Researcher: The target is the bacterial enamine deaminase RidA: MIHQPGGRHIIPTIQFSSPQALPPTANYSHLAVVPEGARTIYISGQVPLDVNGVLIGKGDFEAQAVKVFENLEIALKEVGAGFGDLVKIGLYVTDMANLATLRRVRDQFIRVQSPPTSTLVQVAAFFSPDILFEMDAIAAVED

The starting design is an 83-residue minibinder: EIRRNPEKGWVISRQVDEKGEIWVVMKLRDQRTGQSLTVSLNPKYYSESVIKQAEELVMGFPADPNETIQDLIEKIEDVLDNN

Co-folded model of the target and the binder:
Amino acid sequence: MIHQPGGRHIIPTIQFSSPQALPPTANYSHLAVVPEGARTIYISGQVPLDVNGVLIGKGDFEAQAVKVFENLEIALKEVGAGFGDLVKIGLYVTDMANLATLRRVRDQFIRVQSPPTSTLVQVAAFFSPDILFEMDAIAAVED
Amino acid sequence: EIRRNPEKGWVISRQVDEKGEIWVVMKLRDQRTGQSLTVSLNPKYYSESVIKQAEELVMGFPADPNETIQDLIEKIEDVLDNN
């Protein structure tokens, strides 16, 4: 964060940047800086299950991704946050063939000018072979 | 006194910090994205006219569909730096 002249504080809640010396991004930021005083929210990996533990969208990556983002939204709302408060997301898939679909779903839910930082990786498996997508997140809110 | 516009997502107030300094505090949530900004100006450093110009920029956000929080920051900094 750049310190400012006396008598002013101009502070976005989360300060995103993507230095030109780093590779191009696909609707994510390379860096996020959260100023002192914000409350940090850690969100466990969300899976495409409903409240009864039933898988939504078996065999259907897009349906699973939508359910996961809906579950993330539920978690965010519990603490008075929304997708605009995201600092970092972790995106985990079992098949990178679904990357274009995942990015489309992500962009439908996370509609911001300065998107969160992101890690997207292929993993060998989840706790059930029918699960195709999981995501976790970190958010920051000012009270 | 607090002024607010929930539809545009801004709140403007005068607040006293823990050291007793008075600040004009402008909070803005971009209703399109959910991302937010806080602008605090100390009347000892900026005239009433300059502070009013900053308030008008916040109250008019977004000035067009493509204006971002970063664009607003730059506009406010220009007002503060040139007055």
């Amino acid at each position: 964060m750049i310190h400012q002249p006396g008598g002013r504080h101009i502070i976005p809640t989360i300060q995103f940047s993507s230095p030109q010396a780093l590779p191009p991004t696909a609707n994510y930021s390379h860096l996020a800086v959260v100023p002192e005083g914000a409350r940090t929210i850690y969100i466990s990996g969300q899976v495409p299950l409903d409240v009864n533990g039933v898988l939504i969208g078996k065999g259907d990556f897009e349906a699973q991704a939508v359910k996961v983002f809906e579950n993330l939204e539920i978690a965010l709302k519990e603490v008075g946050a929304g997708f605009g408060d995201l600092v970092k997301i972790g995106l985990y898939v079992t098949d990178m063939a679904n990357l274009a679909t995942l990015r489309r779903v992500r962009d439908q839910f996370i509609r911001v000018q300065s998107p969160p930082t992101s890690t997207l990786v292929q993993v060998a498996a989840f706790f059930s072979p029918d699960i195709l997508f999981e995501m976790d997140a970190i958010a920051a809110v000012e009270d | 006194e607090i002024r607010r516009n929930p539809e545009k997502g801004w709140v403007i107030s005068r607040q006293v910090d823990e050291k007793g300094e008075i600040w004009v505090v402008m909070k803005l949530r971009d209703q399109r994205t959910g991302q937010s900004l806080t602008v605090s100006l100390n009347p000892k450093y900026y005239s009433e006219s300059v502070i009013k110009q900053a308030e008008e920029l916040v109250m008019g956000f977004p000035a067009d569909p493509n204006e971002t929080i970063q664009d607003l920051i730059e506009k406010i900094e220009d007002v503060l730096d040139n007055n």

How does it sit on the target?

Modeller: Every structure and outcome here is computed, not measured. The binder's fourth strand pairs with a target strand, with backbone hydrogen bonds from Ser36, Thr38, Ser40 and loop residue Asn42 to target Thr13, Ile11, His9 and Gly7. Binder Leu37, Val39 and Ile73 cover a hydrophobic patch around target Ile10, while Trp23, Leu41, Tyr46, Leu80 and Asp81 surround target Arg8. Elsewhere, binder Arg29 forms a salt bridge with target Asp85, and Gln35 reaches the target loop around Val112. Residues belong to the binder unless I assign them to the target.

Researcher: What does Leu37Ile+Tyr45Phe do?

Modeller: Predicted affinity is about the same, so the starting design remains the baseline. Ile37 keeps leucine's packing against target Ile10 and Pro12, though not Ile11. In its loop, Phe45 lies against target Gly6 and Gly7 as tyrosine does, suggesting that the hydroxyl adds little.

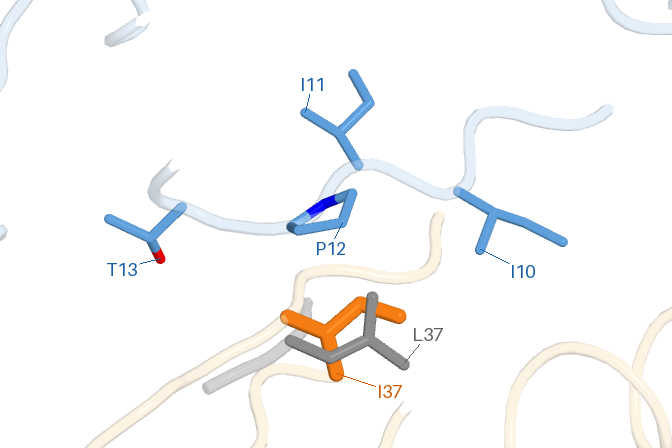
Leu37Ile beside target Ile10 to Thr13, with the old side chain gray, the new one orange and target residues blue. Throughout, dashed lines are the polar contacts of just the one model drawn; the discussion ignores those that don't recur across predictions.

Researcher: And Arg29His+Arg32Tyr+Tyr45Arg+Asp81Glu?

Modeller: That is expected to hurt, and the design has no reliable placement. In the baseline, Arg29 and Asp81 form salt bridges with target Asp85 and Arg8. Histidine is shorter than arginine and mostly neutral, and glutamate moves the acid outward, so either bridge could suffer. The loop substitutions may also contribute.

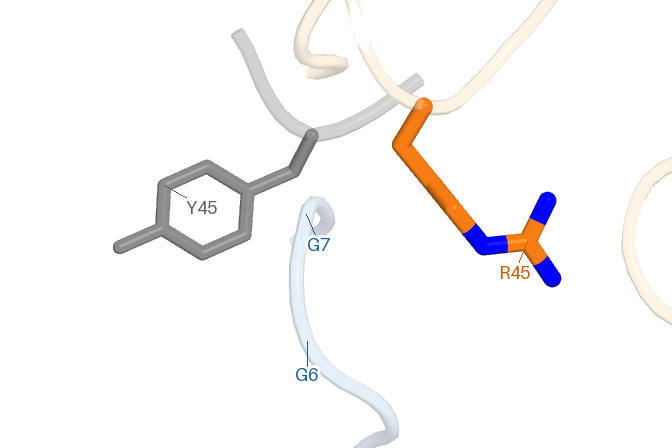
Tyr45Arg beside target Gly6 and Gly7.

Researcher: How does Gly34Gln+Ile73Met fare?

Modeller: Predicted affinity increases greatly, and this design becomes the baseline. Gly34, on the fourth strand, only grazes the target, whereas glutamine packs against target Gly82 and hydrogen-bonds to the backbone of target Phe83. Met73, on the second helix, covers target Ile10 and Pro12 as isoleucine does. The new hydrogen bond and methionine's flexibility are both plausible causes.

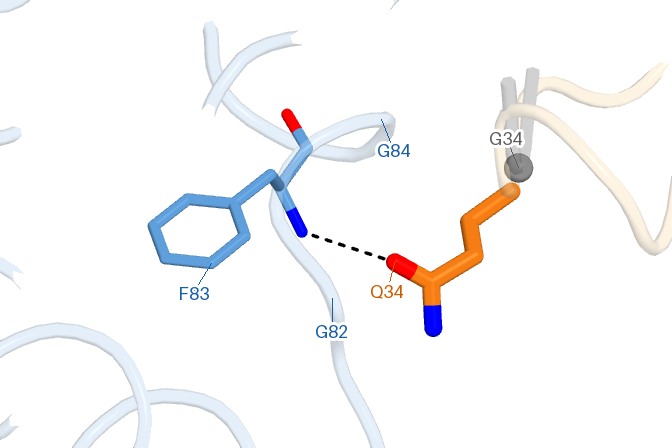
Gly34Gln with target Gly82, Phe83 and Gly84.

Researcher: What about Gln35Asn+Leu80Val?

Modeller: The calculation strongly disfavors it and finds no convincing complex. Both side chains get shorter. Asparagine may not reach the backbone of target Ser114, and valine may fall short of target Arg8, whose aliphatic stem offers leucine a packing surface.

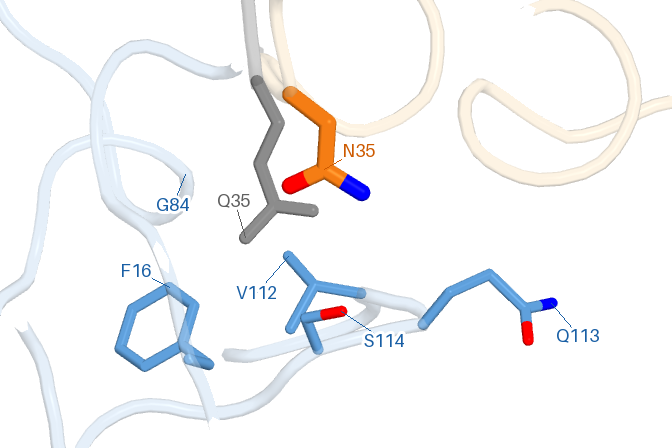
Gln35Asn laid onto the baseline pose, near target Gly84, Val112 and Ser114.

Researcher: And Arg29Lys+Val39Ser+Tyr45Leu+Leu80Phe?

Modeller: Predicted affinity decreases sharply, and the binder's position becomes uncertain. Serine puts a small polar group where Val39 covers target Ile10, a likely cost. Lysine keeps the charge facing target Asp85 but changes its geometry, and phenylalanine could crowd target Arg8.

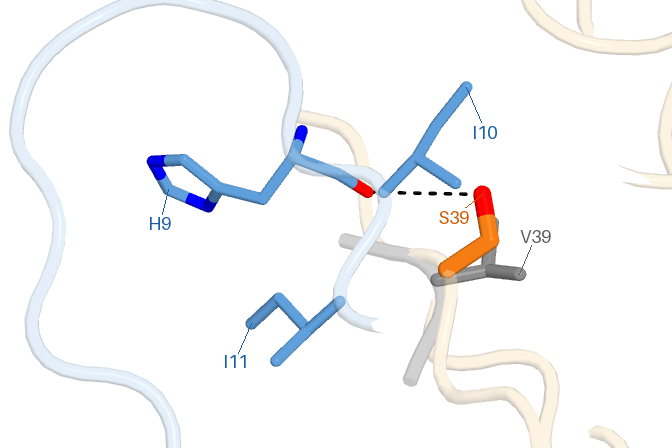
Val39Ser beside target His9, Ile10 and Ile11.

Researcher: What comes of Arg29Ile+Gln35Met+Thr38Pro+Met73Ile?

Modeller: It is expected to hurt badly. No dependable structure emerges, but the chemistry suggests reasons. Proline lacks an amide hydrogen and suits strand pairing poorly, just where Thr38 pairs with target Ile11. Ile29 cannot form a salt bridge with target Asp85, and Met35 lacks glutamine's hydrogen-bonding amide.

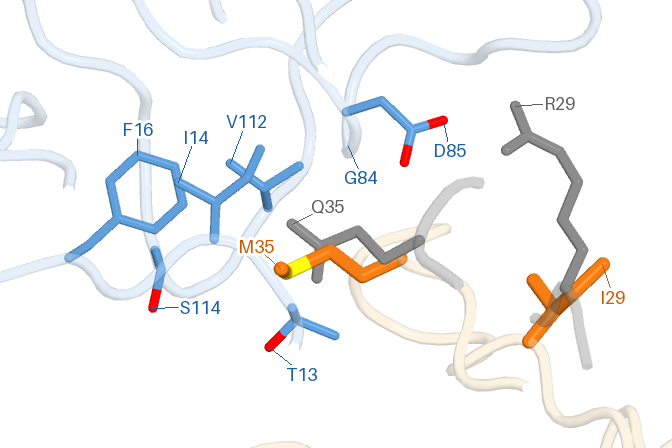
Gln35Met and Arg29Ile near target Gly84, Asp85, Val112 and Ser114.

Researcher: How about Gln35Glu+Tyr45Ser+Pro62Asn+Glu77Pro?

Modeller: This is expected to help, and all four substitutions enter the baseline. Glu35 keeps glutamine's contacts and adds packing against target Gln113 and a hydrogen bond to its backbone. A carboxylate is a good acceptor for a loop's backbone amides. On the second helix, Glu77 only skims the target, whereas Pro77 and its neighbor Ile76 now rest on target Ile10. Ser45 largely gives up target Gly6 and Gly7, and position 62 has no lasting contact either way. The gain may come from the strand, the helix or both.

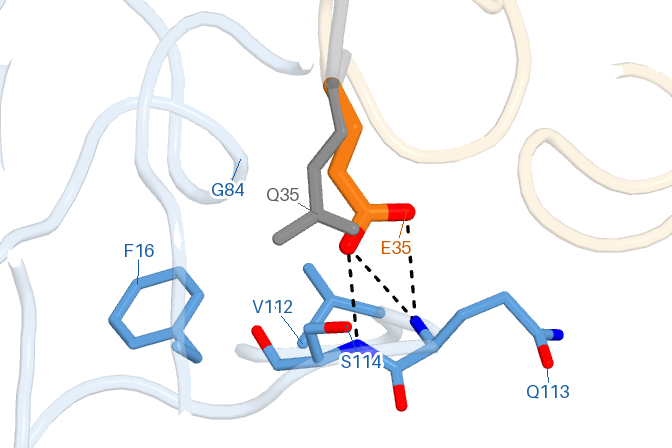
Gln35Glu with target Gly84, Val112, Gln113 and Ser114.

Researcher: What does Lys27Arg+Ser36Ile+Leu37Ile+Leu80Ser do?

Modeller: It is heavily disfavored by the calculation, with no clear binding mode. Leu37Ile appears tolerated in the earlier design, and Lys27 hardly meets target Asp143. I suspect lost Leu80 packing against target Arg8, or added bulk where Ser36 pairs with target Thr13.

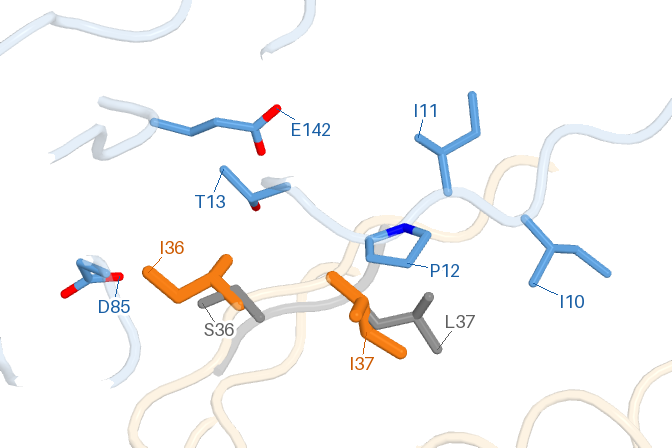
Ser36Ile and Leu37Ile laid onto the baseline pose, near target Ile10 to Thr13.

Researcher: And Trp23Tyr+Val25Glu+Gln34Gly+Pro77Glu?

Modeller: Predicted affinity decreases greatly, leaving no trustworthy arrangement. The reversions at 34 and 77 remove side chains that engage target Phe83 and Ile10. Tyrosine also offers less surface than Trp23 to target Gly7, Arg8 and His9. Val25 has no stable target contact, though a charge there could disturb the binder's fold.

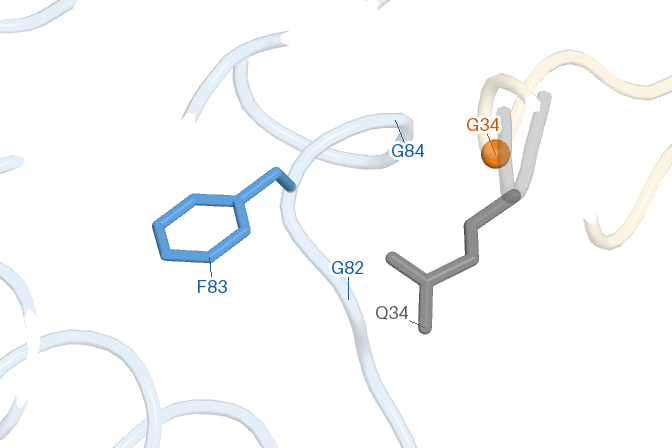
Gln34Gly laid onto the baseline pose, beside target Gly82, Phe83 and Gly84.

Researcher: What about Arg32Leu+Ser40Glu+Pro65Glu+Gln70Arg?

Modeller: The calculation disfavors it. Glu40 keeps the backbone pairing with target His9 and even adds packing and a hydrogen bond to it, while the other substituted residues make little or no contact. However, Met73 loses its contact with target Ile10, which may outweigh those gains.

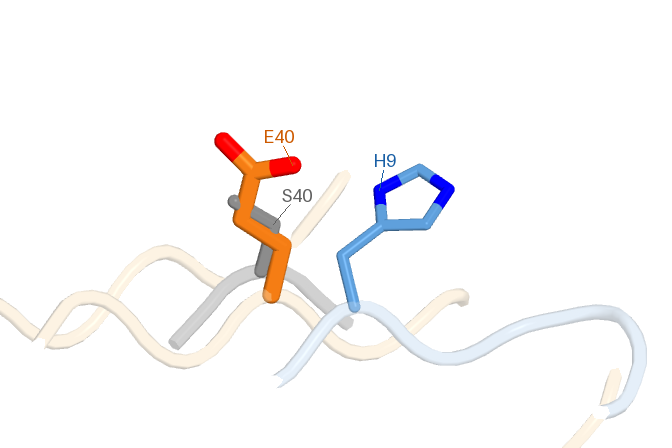
Ser40Glu beside target His9.

Researcher: How does Ile76Leu+Asp81Ser fare?

Modeller: It is expected to hurt a great deal, and the binder cannot be placed with confidence. Neutral serine cannot replace the salt bridge from Asp81 to target Arg8. Leucine stays hydrophobic, but its different branching may fit target Ile10 less well.

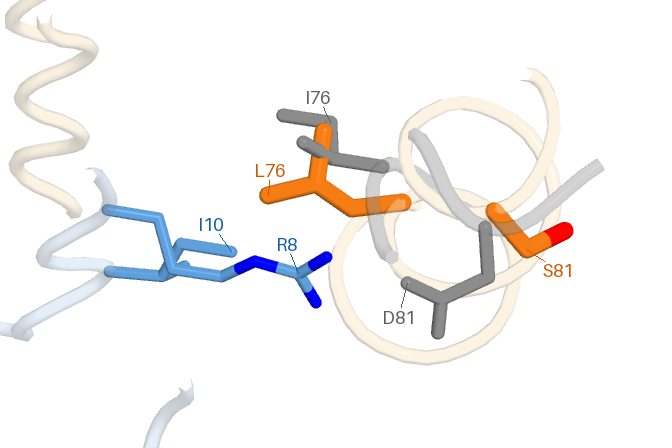
Ile76Leu and Asp81Ser laid onto the baseline pose, with target Arg8 and Ile10.

Researcher: And Arg32Gln+Glu35Gln+Val39Ile+Met73Asp?

Modeller: There is a large decrease in predicted affinity, with no settled pose. Aspartate brings a charge where Met73 covers target Ile10 and Pro12, and burying it is probably costly. Returning to Gln35 may also give up the hydrogen bond to target Gln113.

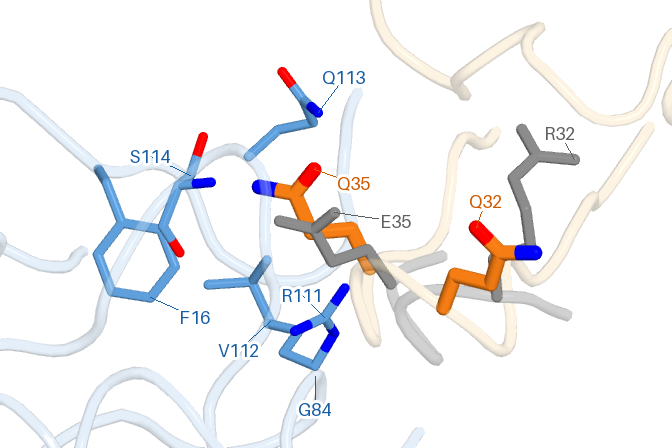
Glu35Gln and Arg32Gln laid onto the baseline pose, near target Arg111 to Ser114.

Researcher: What does Met73Ile+Asp81Ala do?

Modeller: The calculation strongly disfavors this pair, and the interface is unresolved. Ile73 packs against the target in the starting design, so losing the salt bridge to target Arg8 is a tempting explanation. Still, methionine arrives as part of a large gain, and its removal could matter too.

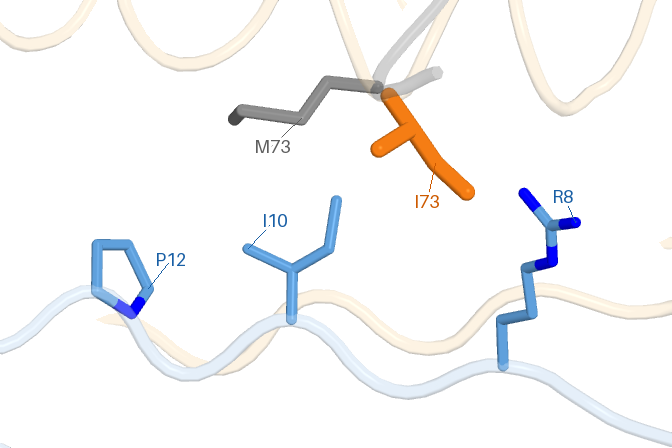
Met73Ile with target Arg8, Ile10 and Pro12.

Researcher: How about Trp23Tyr+Lys27Tyr+Glu35Ile+Leu41Asp?

Modeller: Predicted affinity decreases steeply, and no credible complex forms. Isoleucine's side chain cannot hydrogen-bond to target Gln113 or Ser114. Trp23 and Leu41 both pack against target Arg8, and an acid at 41 may be a poor replacement for that surface despite its complementary charge.

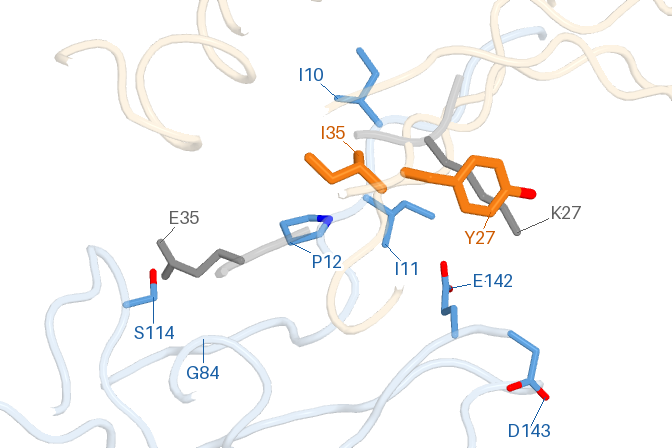
Glu35Ile and Lys27Tyr laid onto the baseline pose, near target Gly84, Ser114, Glu142 and Asp143.

Researcher: And Arg32Ala+Glu35Pro?

Modeller: That is expected to hurt severely, with the docking left uncertain. Arg32 only brushes target Arg111, so proline is the likelier cause. It removes the carboxylate facing the target loop and may distort the fourth strand.

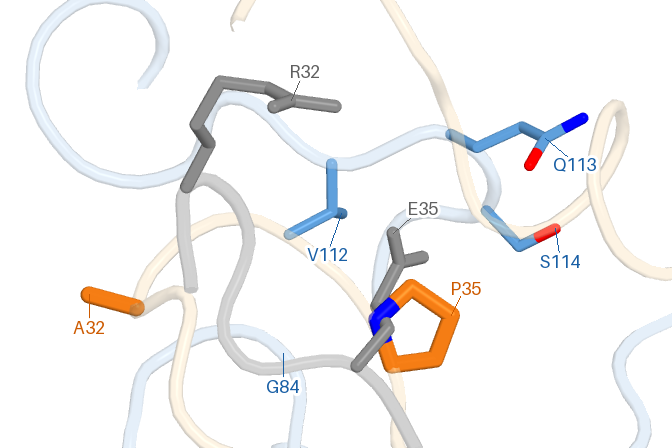
Glu35Pro and Arg32Ala with target Gly84 and Val112 to Ser114.

Researcher: What comes of Thr33Gln+Leu80Glu?

Modeller: It is strongly disfavored by the calculation, and the binder sits differently. In the baseline, loop residue Thr33 pairs with the backbone of target Gly84 and packs against target Val112, but Gln33 merely grazes target Gln113. Glu80 loses leucine's contact with target Arg8 and forms no steady salt bridge instead. Either loss could drive the shift.

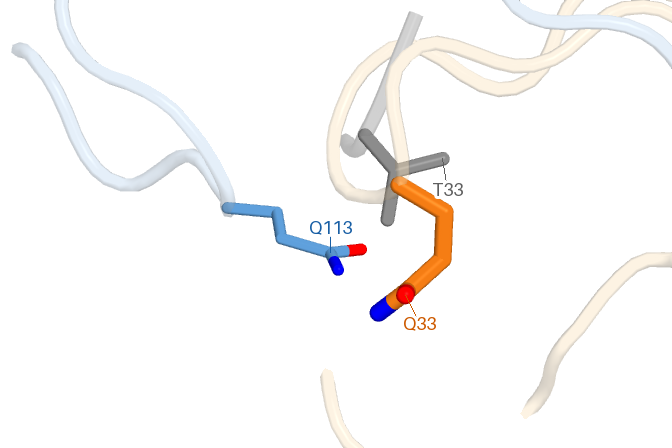
Thr33Gln near target Gln113, with the old binder laid onto the new pose.

Researcher: What about Glu35Asn+Leu37Val+Leu41Asp+Pro77Ile?

Modeller: Predicted affinity decreases greatly, and the new contacts cannot be read reliably. Shorter side chains at 35 and 37 may withdraw from the target's Ser114 loop and Ile10 patch, while Asp41 removes hydrophobic surface beside target Arg8.

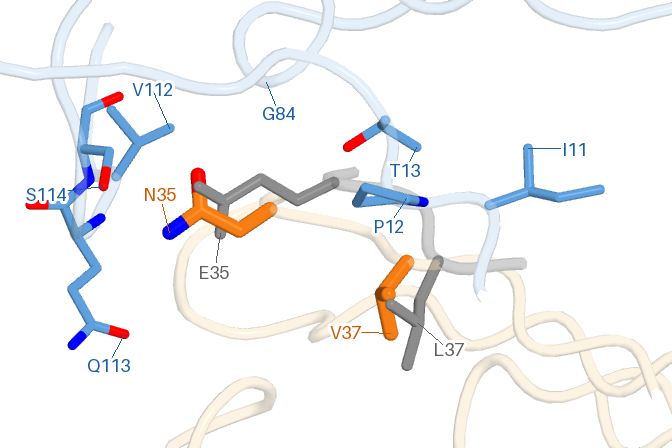
Glu35Asn and Leu37Val near target Ile11, Pro12, Val112 and Ser114.

Researcher: And Thr33Glu+Glu35Asn+Asn42Thr+Leu80Ser?

Modeller: This design is expected to hurt substantially and has no well-defined pose. Each substitution alters a baseline contact, with target Val112, Ser114, Gly7 and Arg8 respectively, so the damage may be spread along the interface.

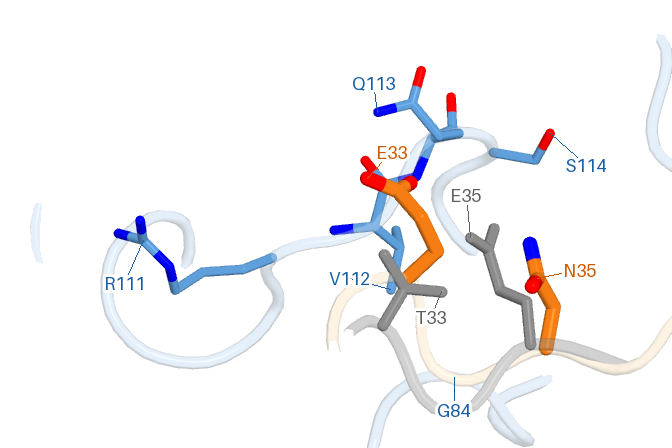
Glu35Asn and Thr33Glu laid onto the baseline pose, near target Gly84 and Arg111 to Ser114.

Researcher: How does Arg32Tyr+Gln34Glu+Glu35Lys+Ser45Thr fare?

Modeller: The calculation disfavors it by a wide margin. Glu34 keeps glutamine's contacts, Tyr32 stays marginal, and Thr45 packs against target Gly7. Lys35 still bonds to target Ser114 but loses target Val112 and Gln113, while Thr33 trades target Gly84 and Val112 for Arg111. The charge reversal at 35 may unsettle this region, though it is not tested alone.

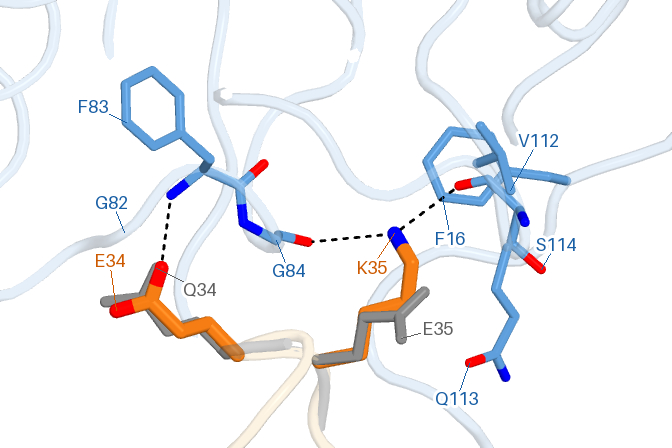
Glu35Lys and Gln34Glu with target Gly82 to Gly84 and Val112 to Ser114.

Researcher: Which design is best overall?

Modeller: The one carrying Gly34Gln+Gln35Glu+Tyr45Ser+Pro62Asn+Ile73Met+Glu77Pro. Its predicted affinity is far above that of the start, and its interface is modelled with confidence.

Its sequence is: EIRRNPEKGWVISRQVDEKGEIWVVMKLRDQRTQESLTVSLNPKSYSESVIKQAEELVMGFNADPNETIQDLMEKIPDVLDNN

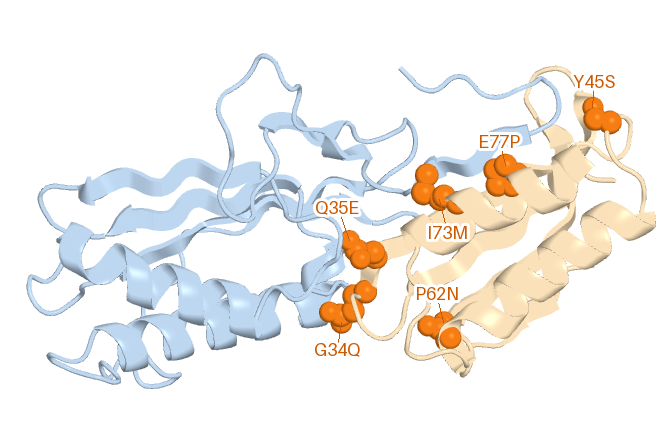
The whole final complex, with the target pale blue, the binder pale orange and side chains that differ from the start as orange spheres.

Researcher: What does this target want from a binder?

Modeller: The predictions favor backbone pairing from binder positions 36, 38, 40 and 42 along target Gly7 to Thr13, supported by three groups of side chains. Because the substitutions come in combinations, individual roles are inferred.

The patch around target Ile10 and Pro12 suits nonpolar cover from Leu37, Val39, Met73, Ile76 and Pro77. Target Arg8 suits aromatic and aliphatic packing from Trp23, Leu41, Tyr46 and Leu80, with Asp81 supplying the opposite charge. Target Gly82 to Asp85 and Val112 to Ser114 suit polar residues of suitable reach: Arg29 for the salt bridge, a compact Thr33, and Gln34 and Glu35 for hydrogen bonds to the target backbone.

Position 45 appears more forgiving. The predictions disfavor designs that put proline in the pairing strand, bring polar or charged groups to 39, 41, 73 or 80, shorten Glu35 or reverse its charge, or remove the salt bridges at 29 and 81.